The starting design is a 65-residue helical minibinder that rests its first and third helices against a rhodanese domain-containing protein from a Marinimicrobia bacterium.

Target sequence: MGNAQTMQKISFEDMQIAIKNKESYIIINTLPEGEQFCLIFNSIHCSREEALINNHIRGTKQVKIIVYGRNSNDEKIYKKYQQLMQLGFLNVYVYMGGLFEWLLLQDIYGFDEFPTTQKQLDFLKYKPPQRLNVSLLEY

Starting binder sequence: QLFYFVERLYQAFYRLMKNFSDEEIERRYEAEVEEMAEGMSPADRRLFRKMARRLFEAMMRRRRQ

Predicted complex (target, then binder):
């Protein structure tokens, strides 16, 4: 019970290592199916997630899994983390900075240092939502 | 850790945008950056300032469209 509340968070430097060691990591995202055109390099498309995870459920469950989302406010990151832990995976990590941080760093350091499957120069597309001073009617 | 500060800067920019002229926005934003950076290591401070500058420039371009 106590261990599940402490997500193993990793840095952008750890992500750089992971994408260079693609055989050692499964990198999944929490973006909607319609928003899969720009992903961190070597992360899998959401349509492939279930099959890939199912292949590892029947093994030792020692594969290293990294989860990331749009930004640190993406609540689906925690839900996915909990789901994987409940399935018994031993090595699950979370990149909290998400696409927002990654694309901001790509803007600073270049595509080669922070690669993605497609170029998306407008990193503000992935910003956290504004929560204060918004319309009284929210949808 | 830096992602929390960068996201807080976005929130701060939005507040400033609603209440101040463009000239005043920049000055106050830079003050917010330096205040947030006070507790950071020298290396973290340097990266944070780069991220803050690029974020500011992107937000100002969007505002001026």

All the structures and binding outcomes here come from computation, and none has been measured.

On binder helix 1, F3 and V6 lie against a target surface that includes M96 and F100, while E7, Y10, Q11 and Y14 meet the target loops around S72 and from K127 to Q130. On binder helix 3, L47, K50 and M51 cover a largely hydrophobic target patch formed by F12, L104, L105, I108 and Y109. Further along, binder R54 meets target D107, and binder A58, M59 and R62 gather around target L124. Each variant is built on, and compared with, the best design so far, called the template.

Q: What's the verdict on E7H, in helix 1?

A: Unfavourable, with weaker predicted binding. The binder's glutamate makes hydrogen bonds to target S72, including its backbone, and lies against target F100 and P128. Histidine keeps only the P128 contact. Its ring is probably a poor substitute for a flexible side chain whose two oxygens can accept hydrogen bonds from the loop.

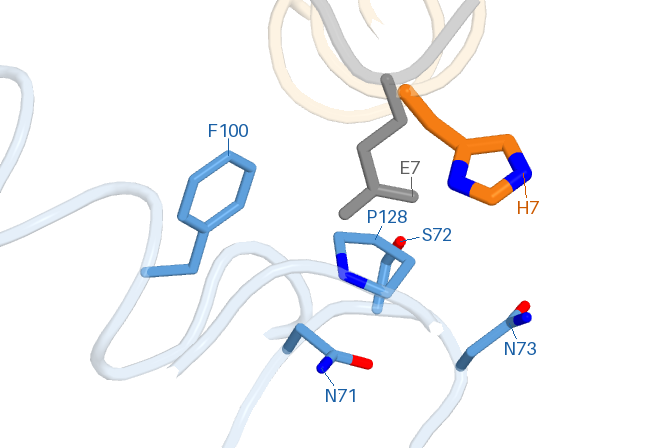
E7H beside target S72, N73, F100 and P128, with the old side chain in gray, the new one in orange and target residues in blue. Only one of the repeated predictions is pictured each time, with dashes for its possible hydrogen bonds; the text counts only contacts that most of the models share.

Q: I'm curious: does A43R, in helix 3, leave the target bound more firmly than the template does?

A: Yes, more firmly, according to the prediction. Alanine has no lasting contact with the target, whereas the long, positively charged arginine forms a salt bridge with target E13. This added charge pair at the edge of the interface is the likely source of the gain. A43R is carried forward.

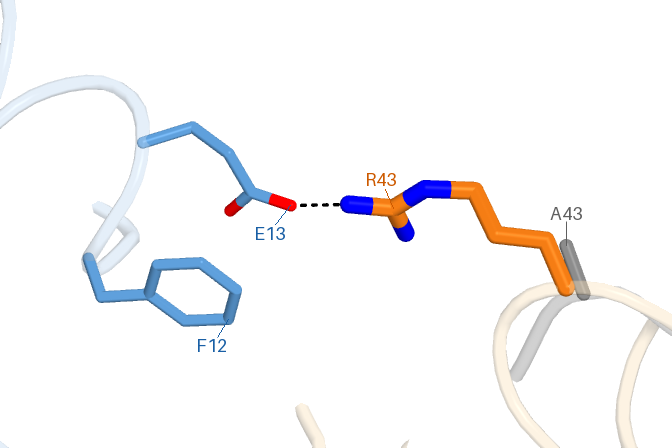
A43R with target F12 and E13.

Q: Would the L47D variant, changed in helix 3, bind the target less well than the template?

A: Yes, it is expected to bind less well. Leucine sits against the aromatic rings of target F12 and Y109. Aspartate trades that packing for a hydrogen bond to Y109 and brings a negative charge close to target E13. Lost hydrophobic contact and charge repulsion plausibly outweigh the new bond.

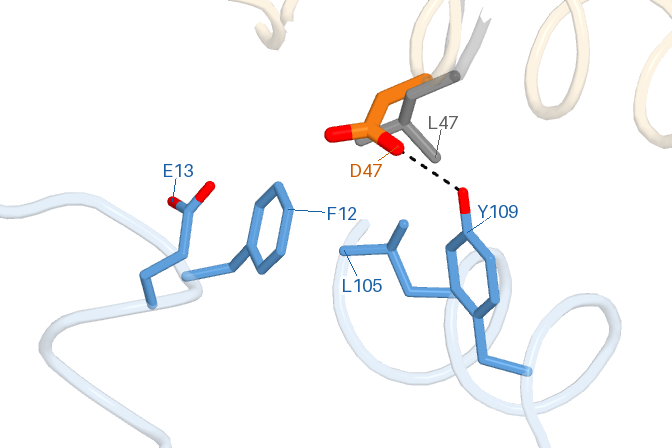
L47D among target F12, E13, L105 and Y109.

Q: True or false: Q11A, in helix 1, makes the design a weaker binder.

A: True, its modelled binding is weaker. Glutamine forms a hydrogen bond to the backbone of target P129 and touches target R131. Alanine maintains neither contact, and binder Y10 also loses its packing against target P128. The glutamine amide seems to help hold this loop alongside the helix.

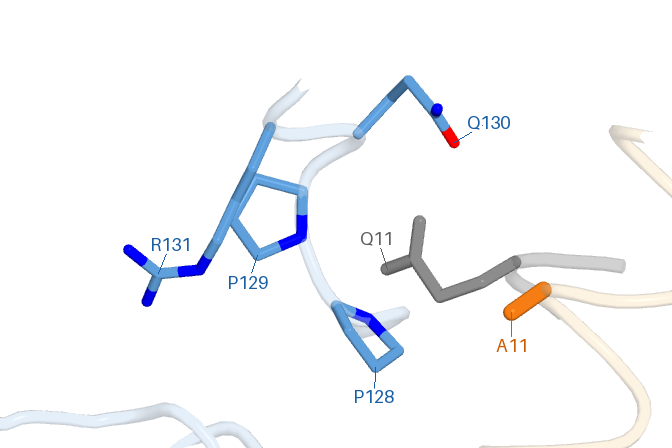
Q11A alongside target P128, P129, Q130 and R131.

Q: Is it true that E7Y would leave binding unaffected?

A: No, predicted binding drops sharply. Like histidine, tyrosine retains contact with target P128 but gives up the hydrogen bonds to target S72 and the packing against target F100. Binder Q11 also loses its bond to the backbone of target P129, suggesting that the bulky ring unsettles neighbouring interactions too.

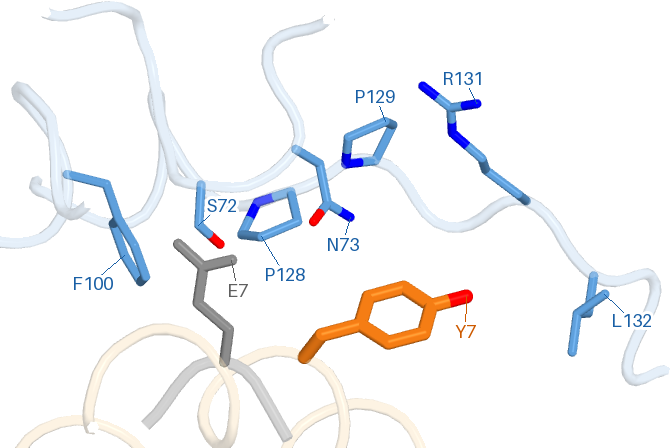
E7Y with nearby target residues, including S72, F100, P128 and P129.

Q: What's the verdict on E7F?

A: Unfavourable: computed binding weakens. Phenylalanine leans on target N73 and P128, but it has no polar group to replace the hydrogen bonds to target S72. The bond from binder Q11 to target P129 disappears again. Ring packing appears to be poor compensation for polar contacts at this site.

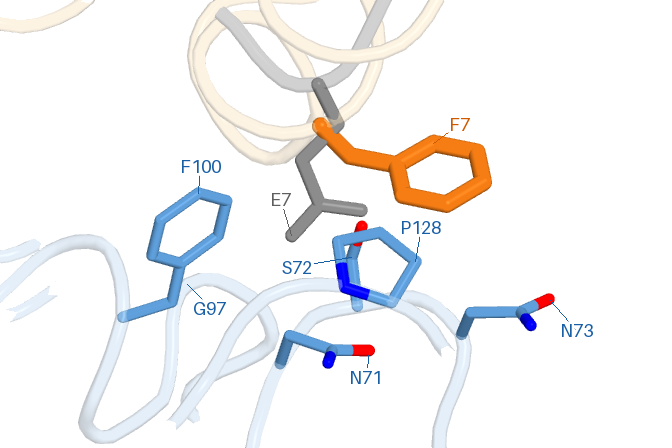
E7F near target S72, N73, F100 and P128.

Q: I'd appreciate your insight: does L55F, in helix 3, give a firmer hold on the target?

A: No, the predicted hold is less firm. Phenylalanine keeps leucine's contact with target F100 and adds one with target L124. Over on helix 1, however, binder E7 and Q11 lose their hydrogen bonds to the target backbone, although E7 gains a bond to target N73. The larger side chain may alter how the neighbouring helix sits.

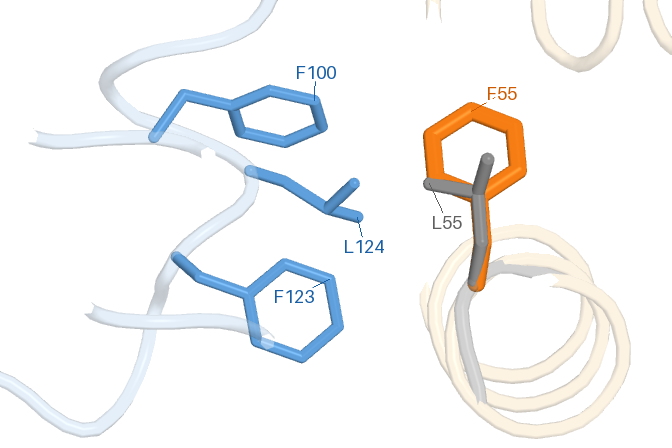
L55F beside target F100, F123 and L124.

Q: Would the F3L variant, changed in helix 1, bind less well than the template?

A: Yes, less well in the prediction. Phenylalanine touches target S72, M96 and G97, while leucine keeps G97 and otherwise meets target F100 and E101. Binder Y4 loses a hydrogen bond to target K9, and binder R43 loses its salt bridge with target E13. A flat ring may suit this surface better than a branched side chain.

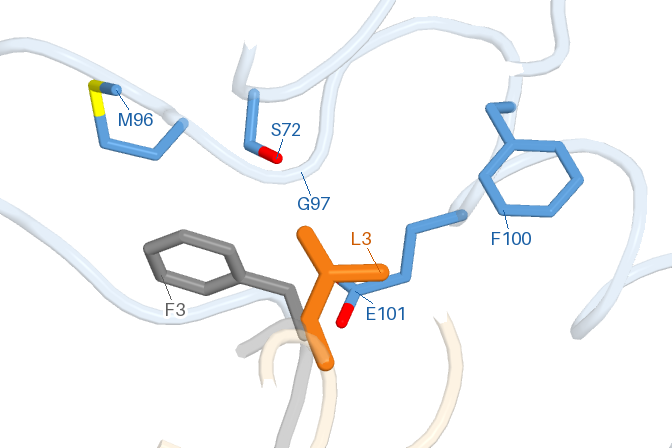
F3L among target S72, M96, G97, F100 and E101.

Q: True or false: R62E, near the end of helix 3, weakens binding.

A: False, it is predicted to strengthen binding. Arginine forms a salt bridge with target D122, but in the starting design it also lies near the positive charge of target K127. Glutamate pairs with K127 instead, while still resting against target L124. The lysine appears to be the better partner for this position. R62E joins A43R in the template.

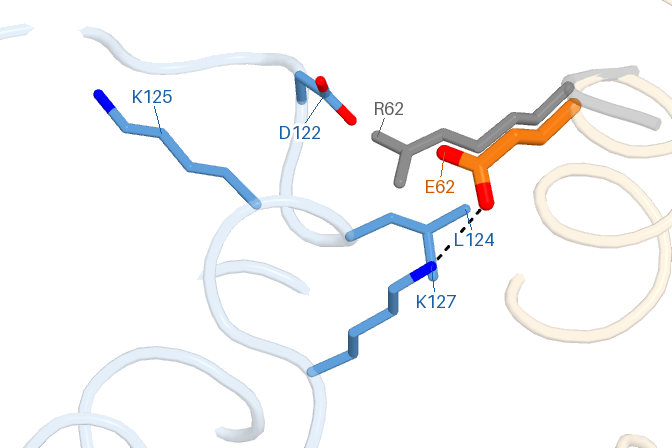
R62E with target D122, L124, K125 and K127.

Q: Is it true that M36A, in helix 2, would leave binding unaffected?

A: No, computed binding rises. Neither methionine nor alanine makes a stable target contact here. Elsewhere, binder L2 gains contacts with target F12 and E101, binder F3 exchanges target I10 and S11 for S72, and binder Y4 loses its bond to target K9. An indirect adjustment of the helices is possible, but the contacts do not establish the cause. M36A is added to the template.

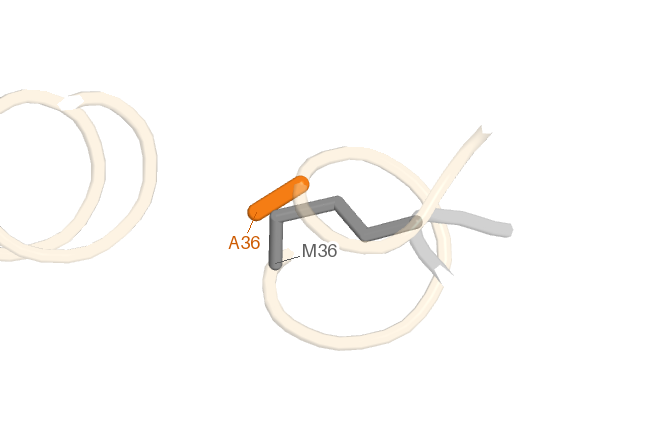
M36A, with no target residue close enough to be drawn.

Q: What's the verdict on Y14K, in helix 1?

A: Strongly unfavourable, with much weaker predicted binding. Tyrosine lies against target Q130, which lysine only grazes. Binder Y10 also loses its hydrogen bond to that glutamine. The broad ring probably supports this stretch of the target loop in a way that a slender, flexible side chain cannot.

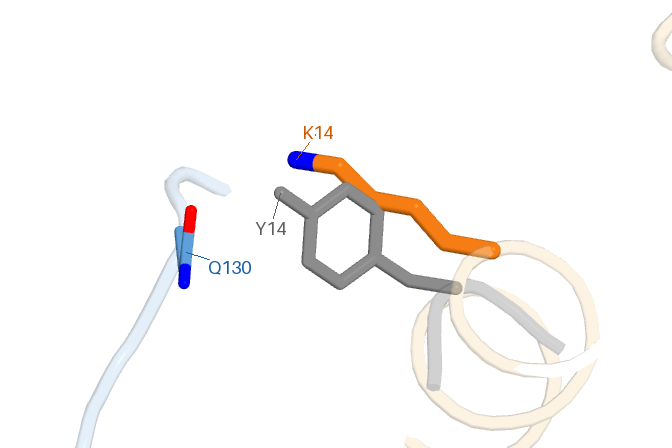
Y14K next to target Q130.

Q: I'm curious about M51L, in helix 3: does it leave the target bound more firmly?

A: No, far less firmly, as modelled. Both side chains touch target L104, L105 and I108, so their immediate partners do not explain the drop. Leucine's branching may fit this patch less comfortably than flexible methionine does. Consistent with an altered fit, binder L47 loses contact with target L105, and binder Q11 loses its bond to target P129.

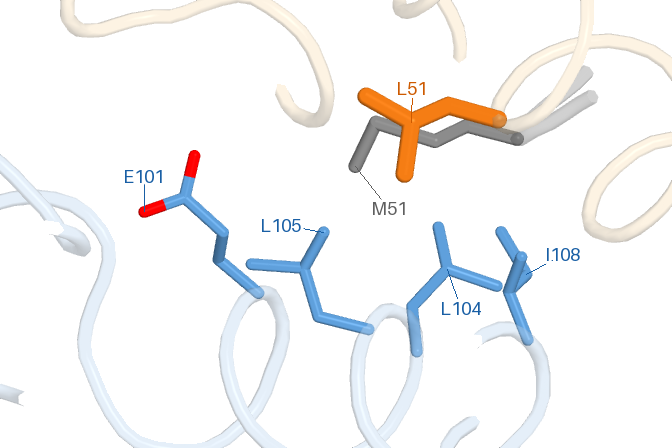
M51L among target E101, L104, L105 and I108.

Q: Would the E62W variant bind less well than the template?

A: Yes, it is expected to bind far less well. Tryptophan removes the salt bridge with target K127 and, despite its size, only brushes target L124. A large ring seems to find little here that could make up for the missing charge pair.

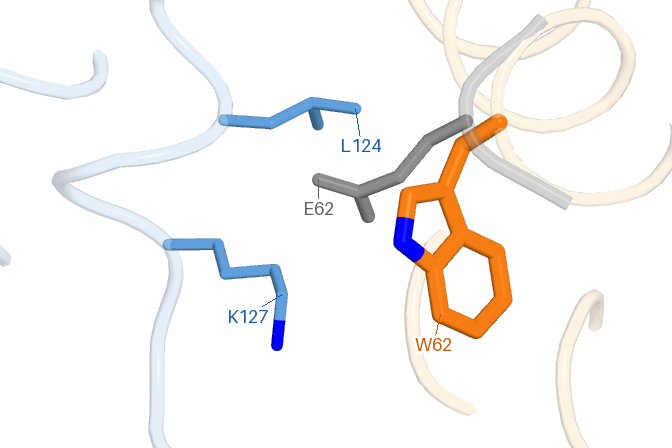
E62W beside target L124 and K127.

Q: True or false: F3Y makes the design a weaker binder.

A: False; predicted binding barely shifts. Tyrosine preserves the ring's contacts with target K9, S72 and M96, and the binder backbone still bonds to target E101. A new hydrogen bond to K9 brings no clear benefit, perhaps because it replaces bonds to water. The template keeps F3.

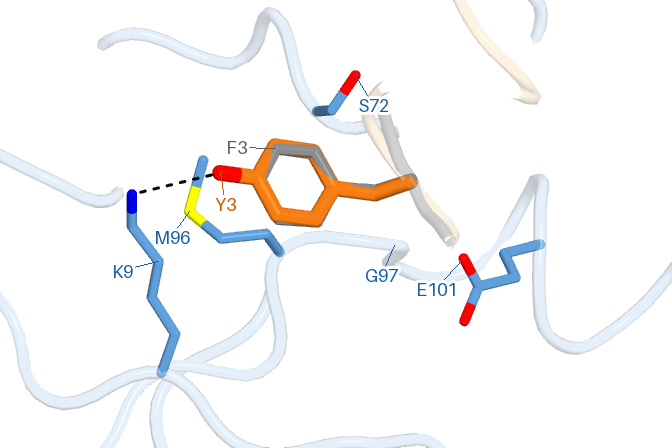
F3Y with target K9, S72, M96, G97 and E101.

Q: Is it true that R54W, in helix 3, would leave binding unaffected?

A: No, modelled binding falls steeply. Arginine engages target D107 through both a salt bridge and a hydrogen bond to its backbone. Tryptophan still touches target D107 and I108, adds L104 and forms a hydrogen bond to D107, but loses both of those original polar links. Their loss probably costs more than the extra packing returns.

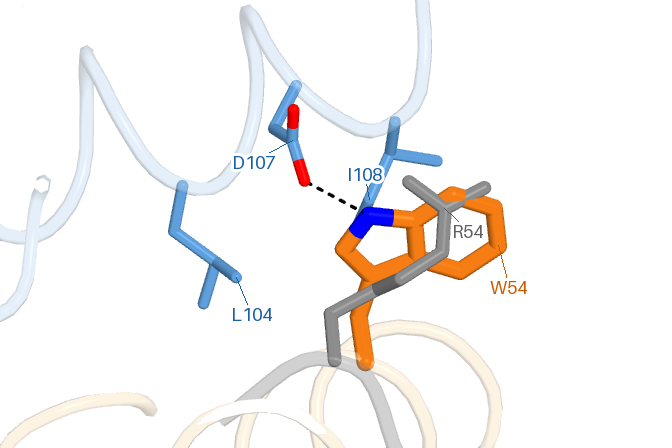
R54W near target L104, D107 and I108.

Q: What's the verdict on E62D?

A: Very unfavourable, with a large drop in computed binding. Aspartate retains the negative charge and the contact with target L124, yet the salt bridge with target K127 is gone. Being one carbon shorter, it probably cannot place its charge close enough to the lysine.

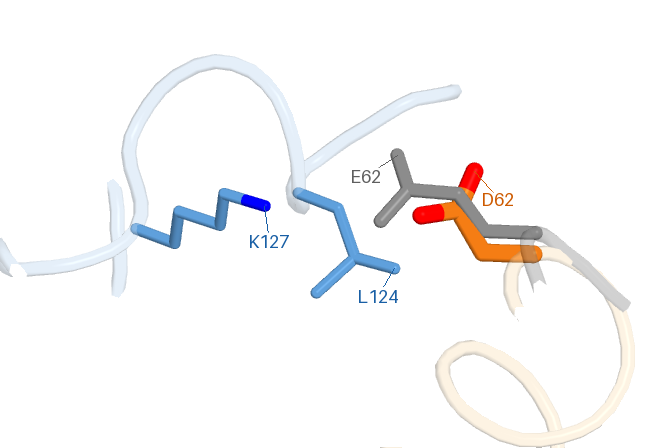
E62D with target L124 and K127.

Q: I'd welcome your view on Y4F, in helix 1: does it hold the target more firmly than the template?

A: No, the predicted hold is much weaker. Tyrosine has no persistent target contact in this template, and phenylalanine only skims target K9. Binder Y4 does form a hydrogen bond to K9 in some other designs, so its hydroxyl may matter. Several contacts shift elsewhere, but none clearly explains so large a loss.

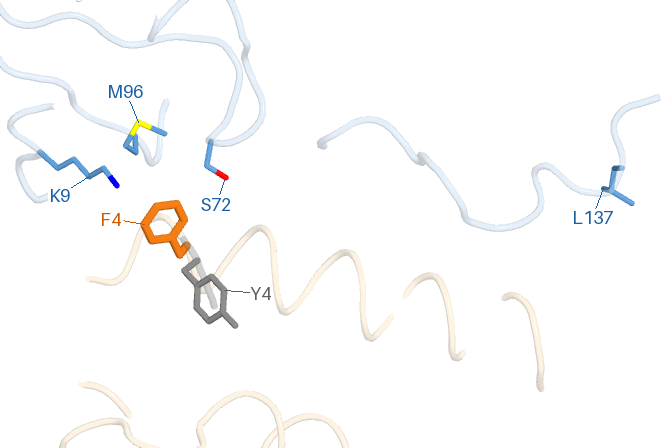
Y4F near target K9, S72, M96 and L137.

Q: Would the E7D variant bind less well than the template?

A: Yes, it is predicted to bind less well. In this template, glutamate bonds to target N73 and touches target P128. Aspartate keeps both and adds hydrogen bonds to target S72 and the N73 backbone. However, the binder shifts on the target, and its L2 and F3 lose packing contacts. The shorter side chain may make its bonds at the expense of the wider fit.

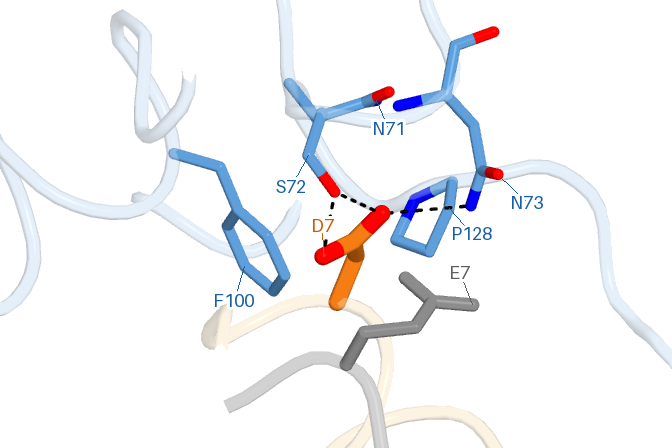
E7D beside target S72, N73, F100 and P128.

The best design overall is M36A+A43R+R62E. Its predicted binding is far better than that of the starting design, and its interface is modelled with confidence.

Final binder sequence: QLFYFVERLYQAFYRLMKNFSDEEIERRYEAEVEEAAEGMSPRDRRLFRKMARRLFEAMMRERRQ

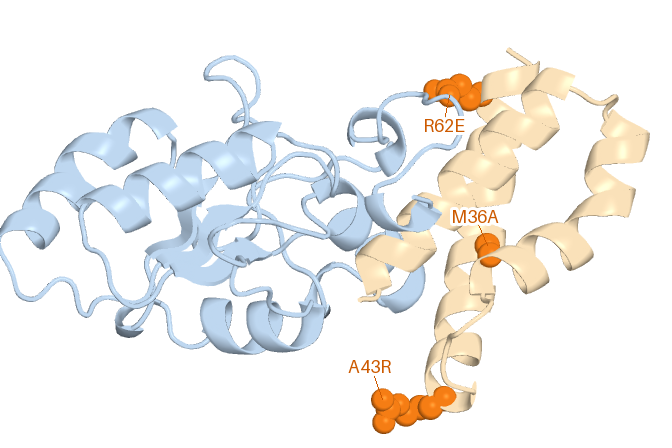
The whole final complex, with the target in pale blue, the binder in pale orange and the side chains that differ from the start as orange spheres.

Against this target, the predictions favour a hydrophobic centre bordered by polar side chains of suitable length. On binder helix 1, that means phenylalanine or tyrosine at position 3, glutamate at 7 for the target's S72 and N73 loop, glutamine at 11 for the backbone of target P129, and tyrosine at 14 against target Q130. Tyrosine is also preferred to phenylalanine at binder position 4, and alanine to methionine at 36 in helix 2, though the reasons are unclear.

On binder helix 3, the predictions favour L47, M51 and L55 over the target's hydrophobic surface, R54 paired with target D107, and E62 paired with target K127. Arginine at binder position 43 also helps when introduced, although its salt bridge with target E13 is not among the final design's contacts.

The changes to avoid, on these predictions, are rings at binder position 7, a negative charge at 47, extra bulk at 55, and tryptophan in place of the charged residues at 54 or 62. Even conservative changes call for care: M51L, E62D and E7D all preserve the general chemistry, yet each weakens modelled binding, which suggests that shape and reach matter alongside charge and hydrophobicity.